Reading an antibody interface with a winged helix protein

The target is a winged helix DNA-binding domain-containing protein from Hyphomicrobiales, or possibly one domain of it: MTSEKVPPSMSQTALSDKALSILTFAAYHSLVSGETVTRVVLDDGKGHKADSQGVSEMEEAGLLSPDGERGTLTDKGEDALGKVIEAIRSAAR

The starting binder is an antibody Fv, with heavy-chain and light-chain variable domains: VH: QVQLVQSGAEVKKPGASVKVSCKASGYTDTSRKIHWVRQAPGQGLEWMGYINLKNGKAKYNEKFRGKATMTSDTSASTAYMELSSLRSDDTAVYYCARGKGNQGGFQYWGQGTTVTVSS VL: DIVMTQSPSTLSASVGDRVTITCKASQDVSMFVAWYQQKPGKAPKLLISDANKLQSGVPSRFSGSGSGTEFTLTISSLQPDDFATYFCQQDFGYPQTFGQGTKLEIK

Structure prediction before any mutation:
Amino acid sequence: MTSEKVPPSMSQTALSDKALSILTFAAYHSLVSGETVTRVVLDDGKGHKADSQGVSEMEEAGLLSPDGERGTLTDKGEDALGKVIEAIRSAAR
Amino acid sequence: QVQLVQSGAEVKKPGASVKVSCKASGYTDTSRKIHWVRQAPGQGLEWMGYINLKNGKAKYNEKFRGKATMTSDTSASTAYMELSSLRSDDTAVYYCARGKGNQGGFQYWGQGTTVTVSS
Amino acid sequence: DIVMTQSPSTLSASVGDRVTITCKASQDVSMFVAWYQQKPGKAPKLLISDANKLQSGVPSRFSGSGSGTEFTLTISSLQPDDFATYFCQQDFGYPQTFGQGTKLEIK
């Protein structure tokens, strides 16, 4: 449980929509699977391809370790994904 | 070359605890997670969780929460797993394992530590 | 939890045979399935990652295929060294899970 936390600033969470789409796709897979995912599809070879700028932003933010057509969320990335999923659930109540 | 070397076999009585170690050496990539996998005699493989050697954070398979405690000594590149309140059905080989970079699967495995729980 | 179900549980085949082991995921795991070989008293050895990526040093007679919920490991021409138990694993989501194993016996 966090006891002393400063709210995230806009600069700390100001990912572009290109980067946010990667988190959103991971959230989709997490909801479908019922479990938080750790592997991410960046290029499915069938038309879904993450924007290279979004991938770079996720990597620079320490959220994703990309490897060609695939990526692995870092621990920080998995935390961010969990927050995205909770936000979706909260909004739909 | 990457190596994972585990502590030796243990024989314990029900109710005791055991702490298994896994020392990582020869590291050449950014993989920081040491996974623990158990295999009961004649059975399949069960993922127990991981510990991140850089930050000490663990993630548990909920099946083993309360049974297993994963810790690390980052300066010694060593992961530990303690099993508490041992029962005969905790008898198994316990492996540590890790991936290679961002590749899927576990490329590197320790030799396994046999824990035998008998009265 | 994502359940990985292997078939068959035991497979008997002759040297030179083509064998196929299947793994079915209870939910879509995309391409994120690995295959392992394990011999008695030894740790598992990674053969295939991400459904079809052959690992360095693994003989080319091993191949993997599949996506979504159905995956296969194929040995194109069975050799005596291939006696072992084979496991699939999904590493798409947590908890990571393994199939129950397929014991390959040469007859």
């Amino acid at each position: 449980m966090t006891s002393e936390k400063v709210p995230p600033s806009m600069s700390q969470t100001a990912l572009s929509d290109k980067a946010l789409s990667i988190l959103t796709f991971a959230a989709y897979h997490s909801l479908v699977s019922g479990e938080t995912v750790t592997r991410v599809v960046l290029d499915d070879g069938k038309g879904h391809k993450a924007d290279s700028q979004g991938v770079s932003e996720m990597e620079e933010a320490g959220l994703l370790s990309p490897d060609g057509e695939r990526g692995t969320l870092t621990d920080k990335g998995e935390d961010a994904l969990g927050k995205v999923i909770e936000a979706i659930r909260s909004a739909a109540r | 070359q990457v190596q994972l070397v585990q502590s030796g076999a243990e024989v314990k009585k029900p109710g005791a605890s055991v702490k298994v170690s896994c020392k990582a050496s020869g590291y050449t990539d950014t993989s920081r997670k040491i996974h623990w996998v158990r295999q009961a005699p004649g059975q399949g493989l069960e993922w127990m969780g991981y510990i991140n050697l850089k930050n000490g954070k663990a993630k548990y398979n909920e099946k083993f929460r309360g049974k297993a405690t994963m810790t690390s000594d980052t300066s010694a590149s060593t992961a530990y797993m303690e099993l508490s309140s041992l029962r005969s059905d905790d008898t198994a080989v316990y492996y540590c394992a890790r991936g290679k970079g961002n590749q899927g699967g576990f490329q590197y495995w320790g030799q396994g530590t046999t824990v035998t729980v008998s009265s | 939890d994502i359940v990985m179900t292997q078939s068959p549980s035991t497979l008997s085949a002759s040297v030179g045979d083509r064998v196929t082991i299947t793994c079915k995921a209870s939910q879509d795991v995309s391409m994120f399935v690995a295959w392992y070989q394990q011999k008695p008293g030894k740790a598992p050895k990674l053969l295939i990652s991400d459904a079809n990526k052959l690992q360095s040093g693994v003989p080319s007679r091993f191949s993997g295929s599949g996506s979504g919920t159905e995956f296969t490991l194929t040995i194109s021409s069975l050799q005596p060294d291939d006696f072992a138990t084979y496991f699939c694993q999904q590493d798409f989501g947590y908890p990571q899970t393994f199939g129950q194993g397929t014991k390959l016996e040469i007859k």

The site spans helices, strands and loops. The light chain meets target residues from His29 to Val41, along with Arg70, while the heavy chain faces target Ser65 to Asp67 and an acidic helix carrying Asp75 and Glu78. Numbering is sequential along each chain and follows no antibody scheme. All structures and binding effects here come from computer prediction, not from laboratory measurement. Each mutant is compared with the baseline, the best design so far.

Light-chain Tyr94 packs against and hydrogen-bonds to target Thr38 and Glu78, and its backbone pairs with that of target Thr36. Is Tyr94→Thr an upgrade?

Prediction: No, a downgrade. The mutant cannot be placed reliably on the target, so its contacts are unknown. Threonine is probably too short to reach Glu78, which may matter in this design.

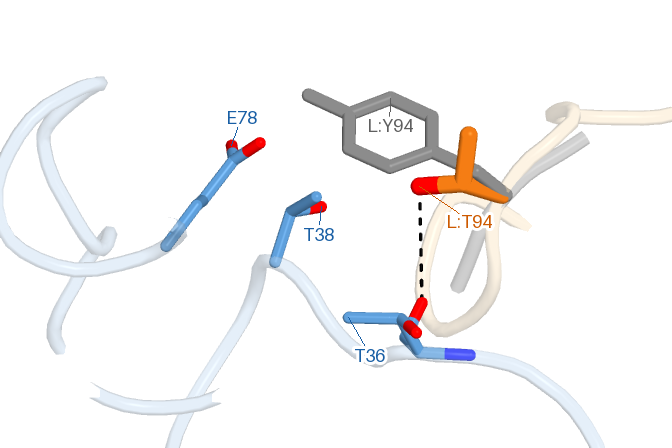
Light-chain Tyr94→Thr, with the old side chain in gray, the new one in orange, and target Thr36, Thr38 and Glu78 in blue. Dashes in these pictures mark polar contacts in a single prediction; the text follows the consensus of the predictions, so the two can differ.

Heavy-chain Gly104, in CDR-H3, only grazes target Arg39. Would you expect Gly104→Val to destabilise the complex?

Prediction: No, stability likely stays about the same, and glycine is kept. Valine hardly reaches Arg39 either. Elsewhere, the binder gains a hydrogen bond to target Thr72 and loses polar contacts with Arg39, changes that may offset each other.

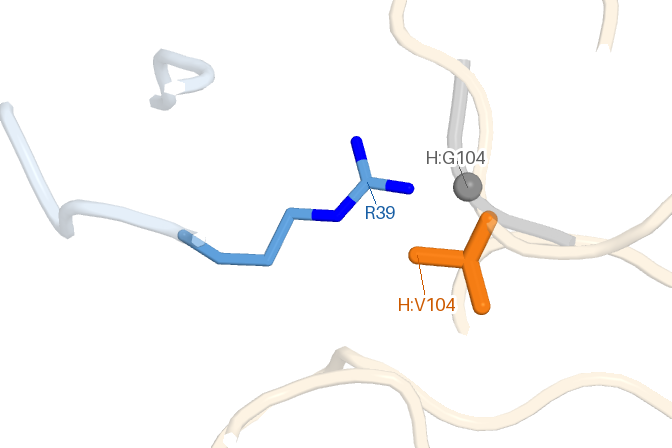
Heavy-chain Gly104→Val beside target Arg39.

Light-chain Ser30, in CDR-L1, makes only glancing contact with target Val41. Does Ser30→Phe loosen the binder's hold?

Prediction: No, the hold becomes far firmer, and this mutant is the new baseline. The phenyl ring lies against target His29 and Val41, probably covering surface that serine leaves exposed. Heavy-chain contacts shift too, with Tyr50 moving its hydrogen bond from target Asp75 to Glu78.

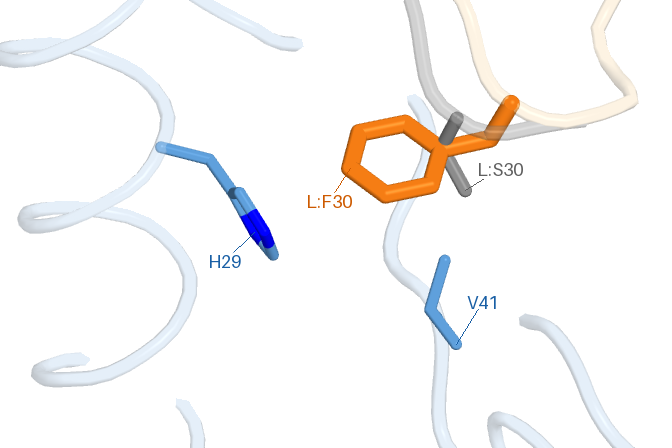
Light-chain Ser30→Phe with target His29 and Val41.

Light-chain Phe30 now rests on target His29 and Val41. Does Phe30→Val improve affinity?

Prediction: No, affinity drops sharply. Valine still touches both residues, so a hydrophobic contact alone seems insufficient. A small, branched side chain probably cannot match the broad face of a ring.

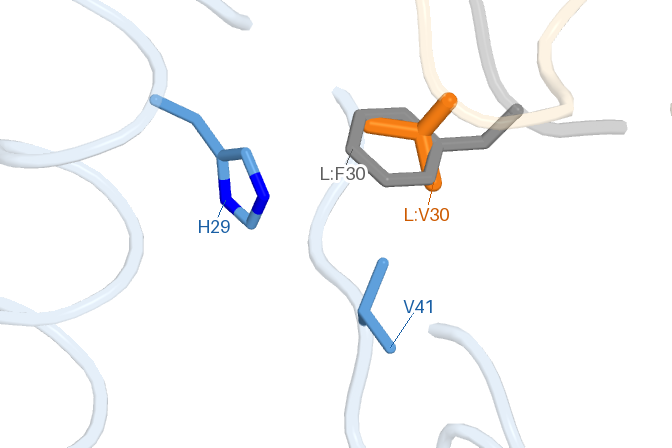
Light-chain Phe30→Val with target His29 and Val41.

Light-chain Gly93, in CDR-L3, skims target Thr36, Val37 and Thr38. What is the net effect of combining Gly93→Lys with light-chain Phe30→Glu, which replaces the ring on target His29 and Val41?

Prediction: A large net loss in binding. Lysine lies along target Ser33 and Glu35 to Val37, hydrogen-bonding to Ser33 and the His29 backbone. Glutamate keeps only the Val41 contact. Losing the ring could outweigh the new contacts, but neither substitution is tested alone.

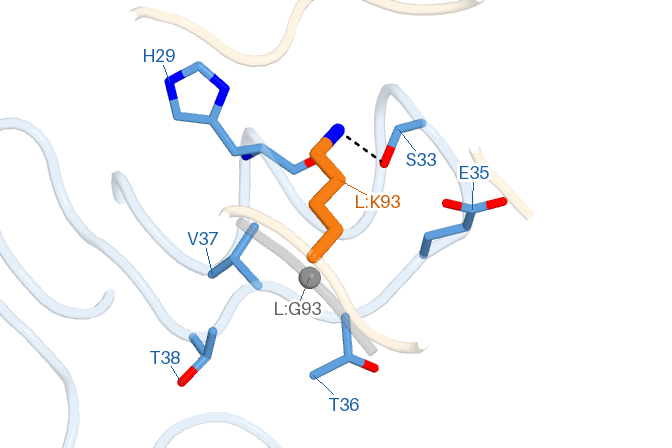
Light-chain Gly93→Lys with target His29, Ser33 and Glu35 to Thr38.

Heavy-chain Asn52 hydrogen-bonds to target Asp75, and light-chain Asp91 forms a salt bridge with target Arg39. Is Asn52→Tyr together with Asp91→Tyr an upgrade?

Prediction: No, a major downgrade. Each tyrosine rests against the original partner, but the hydrogen bond and salt bridge are gone. Bulk seems a poor replacement for polar pairing with these charged residues, though the cost cannot be divided between the substitutions.

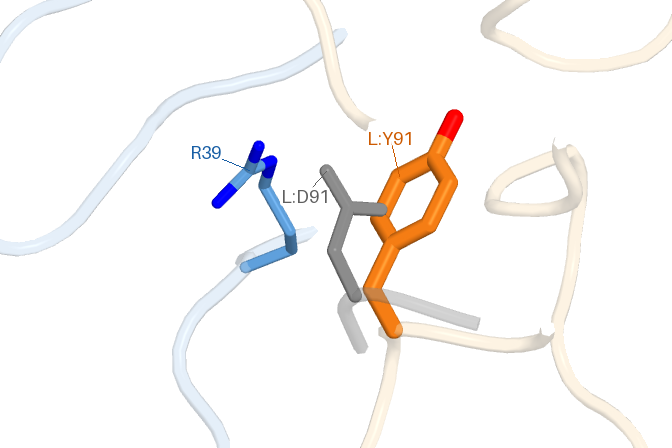
Light-chain Asp91→Tyr beside target Arg39.

Heavy-chain Tyr50 and light-chain Tyr94 both hydrogen-bond to target Glu78, and the latter also bonds to target Thr38. Would you expect Tyr50→Phe plus Tyr94→Arg to destabilise the complex?

Prediction: Yes, the complex is likely destabilised. Phenylalanine, lacking the hydroxyl, loses Glu78 and merely brushes target Asp75. Arginine forms a salt bridge with Glu78 but no hydrogen bond to Thr38. The new charge pair apparently does not repay the combined losses.

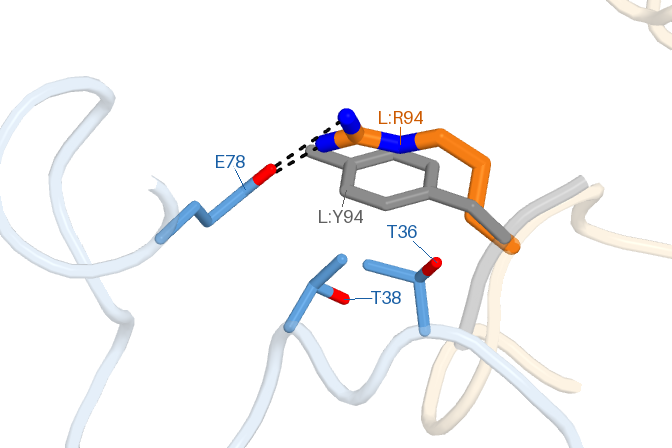
Light-chain Tyr94→Arg with target Thr36, Thr38 and Glu78.

Light-chain Phe92 sits on target Val37 and pairs its backbone with target Thr38 and Arg39, while light-chain Phe30 covers target His29 and Val41. Does Phe92→Tyr with Phe30→Asp weaken the hold?

Prediction: Yes, the hold is greatly reduced. Tyrosine keeps the backbone pairing and adds a hydrogen bond to His29. Aspartate gains a salt bridge with target Arg70 but leaves His29. The missing ring at position 30 is a plausible cause, although tyrosine may contribute.

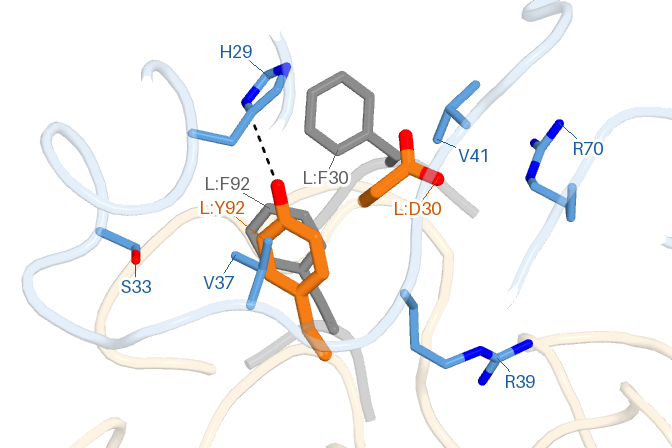
Light-chain Phe92→Tyr and Phe30→Asp with target His29, Val37, Arg39, Val41 and Arg70.

Heavy-chain Asn102, in CDR-H3, lies across target Ser65, Pro66 and Asp67, with hydrogen bonds to the Pro66 backbone and target Thr72. Does Asn102→Asp improve affinity?

Prediction: No, affinity is about steady, and asparagine stays. Aspartate still touches Ser65, but loses those bonds and brings a negative charge near Asp67. The contacts do not explain why this costs so little.

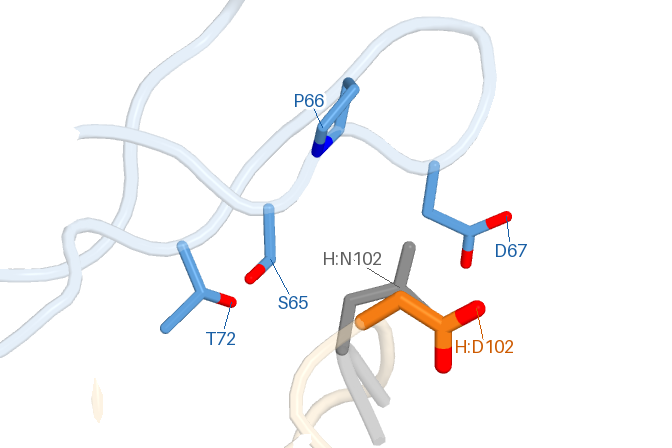
Heavy-chain Asn102→Asp with target Ser65, Pro66, Asp67 and Thr72.

Light-chain Asp50, in CDR-L2, forms salt bridges with target Arg39 and Arg70. What is the net effect of Asp50→Pro?

Prediction: A large net loss in binding, with no dependable picture of the complex. Proline removes the charge that complements both arginines, and its rigid backbone may also distort the loop.

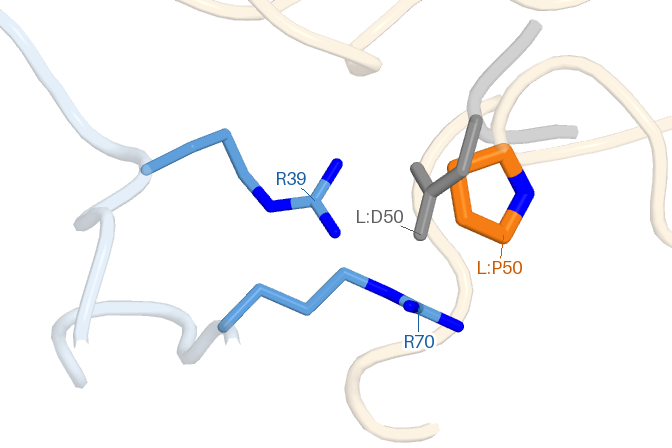
Light-chain Asp50→Pro with target Arg39 and Arg70.

The baseline therefore keeps light-chain Asp50 against the two target arginines. Is Asp50→Glu an upgrade?

Prediction: No, a downgrade. Glutamate preserves both salt bridges and the packing against Arg70, so charge alone does not account for the result. Its extra carbon may force a less comfortable fit, consistent with shifts in heavy-chain contacts along the acidic helix.

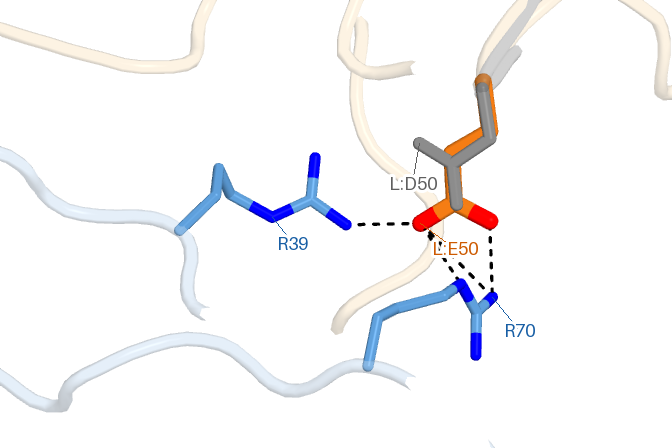
Light-chain Asp50→Glu with target Arg39 and Arg70.

Heavy-chain Gly104 is still only just in reach of target Arg39. Would you expect Gly104→Asp to destabilise the complex?

Prediction: No, stability is likely much the same, and the baseline stands. Aspartate ends up near the like-charged target Asp67 and forms no salt bridge with Arg39. Since valine is also tolerated, this position appears to contribute little.

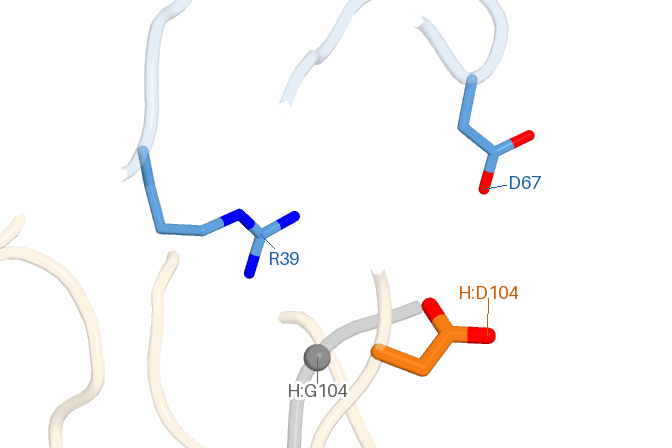
Heavy-chain Gly104→Asp with target Arg39 and Asp67.

Back in CDR-L1, light-chain Phe30 lies against target His29 and Val41. Does Phe30→His reduce the binder's hold?

Prediction: No, the hold is essentially unaffected, and phenylalanine is retained. Histidine packs against His29 alone, whereas valine touches both residues and fares far worse. This suggests that what counts is a flat aromatic ring against His29, even a polar one.

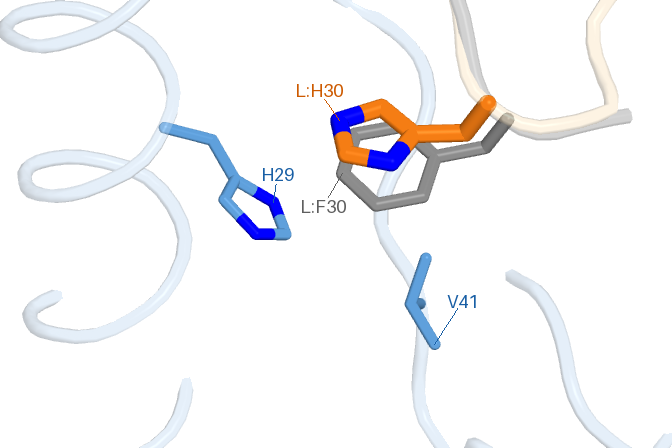
Light-chain Phe30→His with target His29 and Val41.

Heavy-chain Arg32, in CDR-H1, has no consistent contact with the target. Does Arg32→Asn improve affinity?

Prediction: Yes, affinity improves, and this mutant becomes the baseline. Asparagine makes no lasting contact either, so the interface offers no direct explanation. An effect on the loop that carries neighbouring heavy-chain Lys33 is possible but speculative.

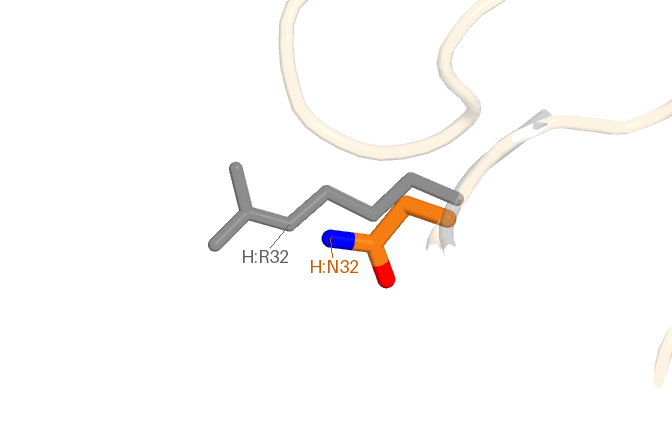
Heavy-chain Arg32→Asn, with no target residue near enough to be drawn.

Heavy-chain Lys33 forms a salt bridge with target Glu78, touches Asp75 and hydrogen-bonds to the backbone of target Leu73. Light-chain Asp91 pairs with target Arg39. What is the net effect of Lys33→Tyr plus Asp91→Trp?

Prediction: A large net loss in binding. No trustworthy bound arrangement emerges, so new contacts cannot be described. Both substitutions trade a complementary charge for a bulky ring, and either or both could be responsible.

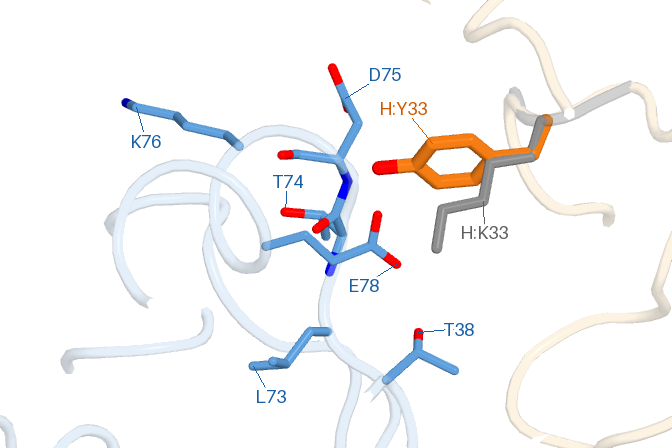
Heavy-chain Lys33→Tyr, laid onto the baseline's pose, with target Thr38, Leu73 to Lys76 and Glu78.

Light-chain Phe92 rests on target Val37, its backbone bonded to target Thr38 and Arg39. Is Phe92→Ile an upgrade?

Prediction: No, a downgrade. Isoleucine keeps these contacts and adds target Ser33, so the local contacts show no obvious fault. Its branched shape may seat the binder differently, since heavy-chain Tyr50 and Lys33 lose their hydrogen bonds to target Glu78 and Leu73.

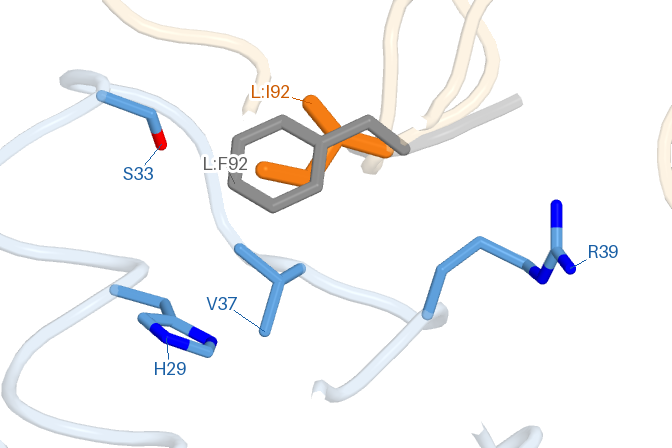
Light-chain Phe92→Ile with target His29, Ser33, Val37 and Arg39.

Light-chain Gly93 scarcely meets the target loop from Thr36 to Thr38, while light-chain Tyr94 hydrogen-bonds to target Thr36, Thr38 and Glu78. Would you expect Gly93→Thr with Tyr94→Thr to destabilise the complex?

Prediction: No, the complex is likely stabilised, and both substitutions enter the baseline. Light-chain Thr93 fits against target Glu35, Thr36 and Val37. Light-chain Thr94 keeps the backbone bond to Thr36 and the packing against Thr38 but releases Glu78, which gains a salt bridge with heavy-chain Lys59. These gains may explain why Tyr94→Thr, harmful alone in the starting design, is accommodated here. The baseline has also changed since then, so the credit belongs to the pair.

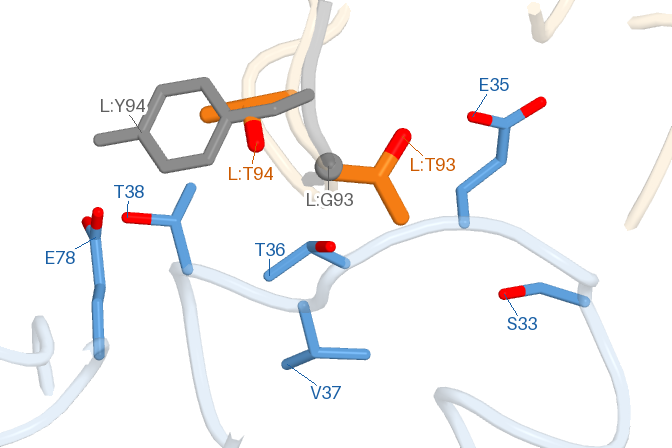
Light-chain Gly93→Thr and Tyr94→Thr with target Ser33, Glu35 to Thr38 and Glu78.

The best design overall carries heavy-chain Arg32→Asn and light-chain Ser30→Phe, Gly93→Thr and Tyr94→Thr, and is predicted to bind far better than the start.

Its sequence is: VH: QVQLVQSGAEVKKPGASVKVSCKASGYTDTSNKIHWVRQAPGQGLEWMGYINLKNGKAKYNEKFRGKATMTSDTSASTAYMELSSLRSDDTAVYYCARGKGNQGGFQYWGQGTTVTVSS VL: DIVMTQSPSTLSASVGDRVTITCKASQDVFMFVAWYQQKPGKAPKLLISDANKLQSGVPSRFSGSGSGTEFTLTISSLQPDDFATYFCQQDFTTPQTFGQGTKLEIK

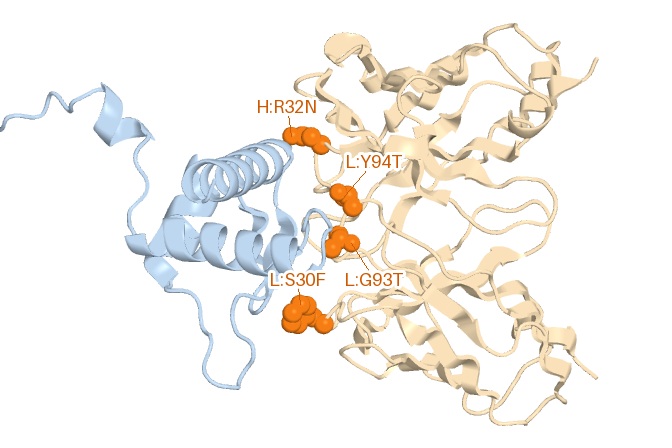
The final complex, with the target in pale blue, the binder in pale orange and side chains that differ from the start as orange spheres.

Against this target, the predictions favor an aromatic ring at light-chain position 30, with phenylalanine or histidine meeting target His29. They prefer phenylalanine to isoleucine at light-chain 92, and a pair of threonines at 93 and 94 along the target loop. Target Arg39 and Arg70 appear to want acidic partners: aspartate at light-chain 50, where even glutamate falls short, and probably aspartate at 91, which is only changed in combination. Light-chain Phe32 also packs against both arginines, though it is never varied.

On the target's acidic helix, the favored design supplies positive charges and hydrogen-bond donors through heavy-chain Lys33, Tyr50, Asn52, Asn55 and Lys59. Asparagine is preferred to arginine at heavy-chain 32 for unclear reasons, while heavy-chain 102 and 104 tolerate the substitutions tried. The predictions argue against losing the ring at light-chain 30, placing proline at light-chain 50, or exchanging salt bridges for aromatic bulk.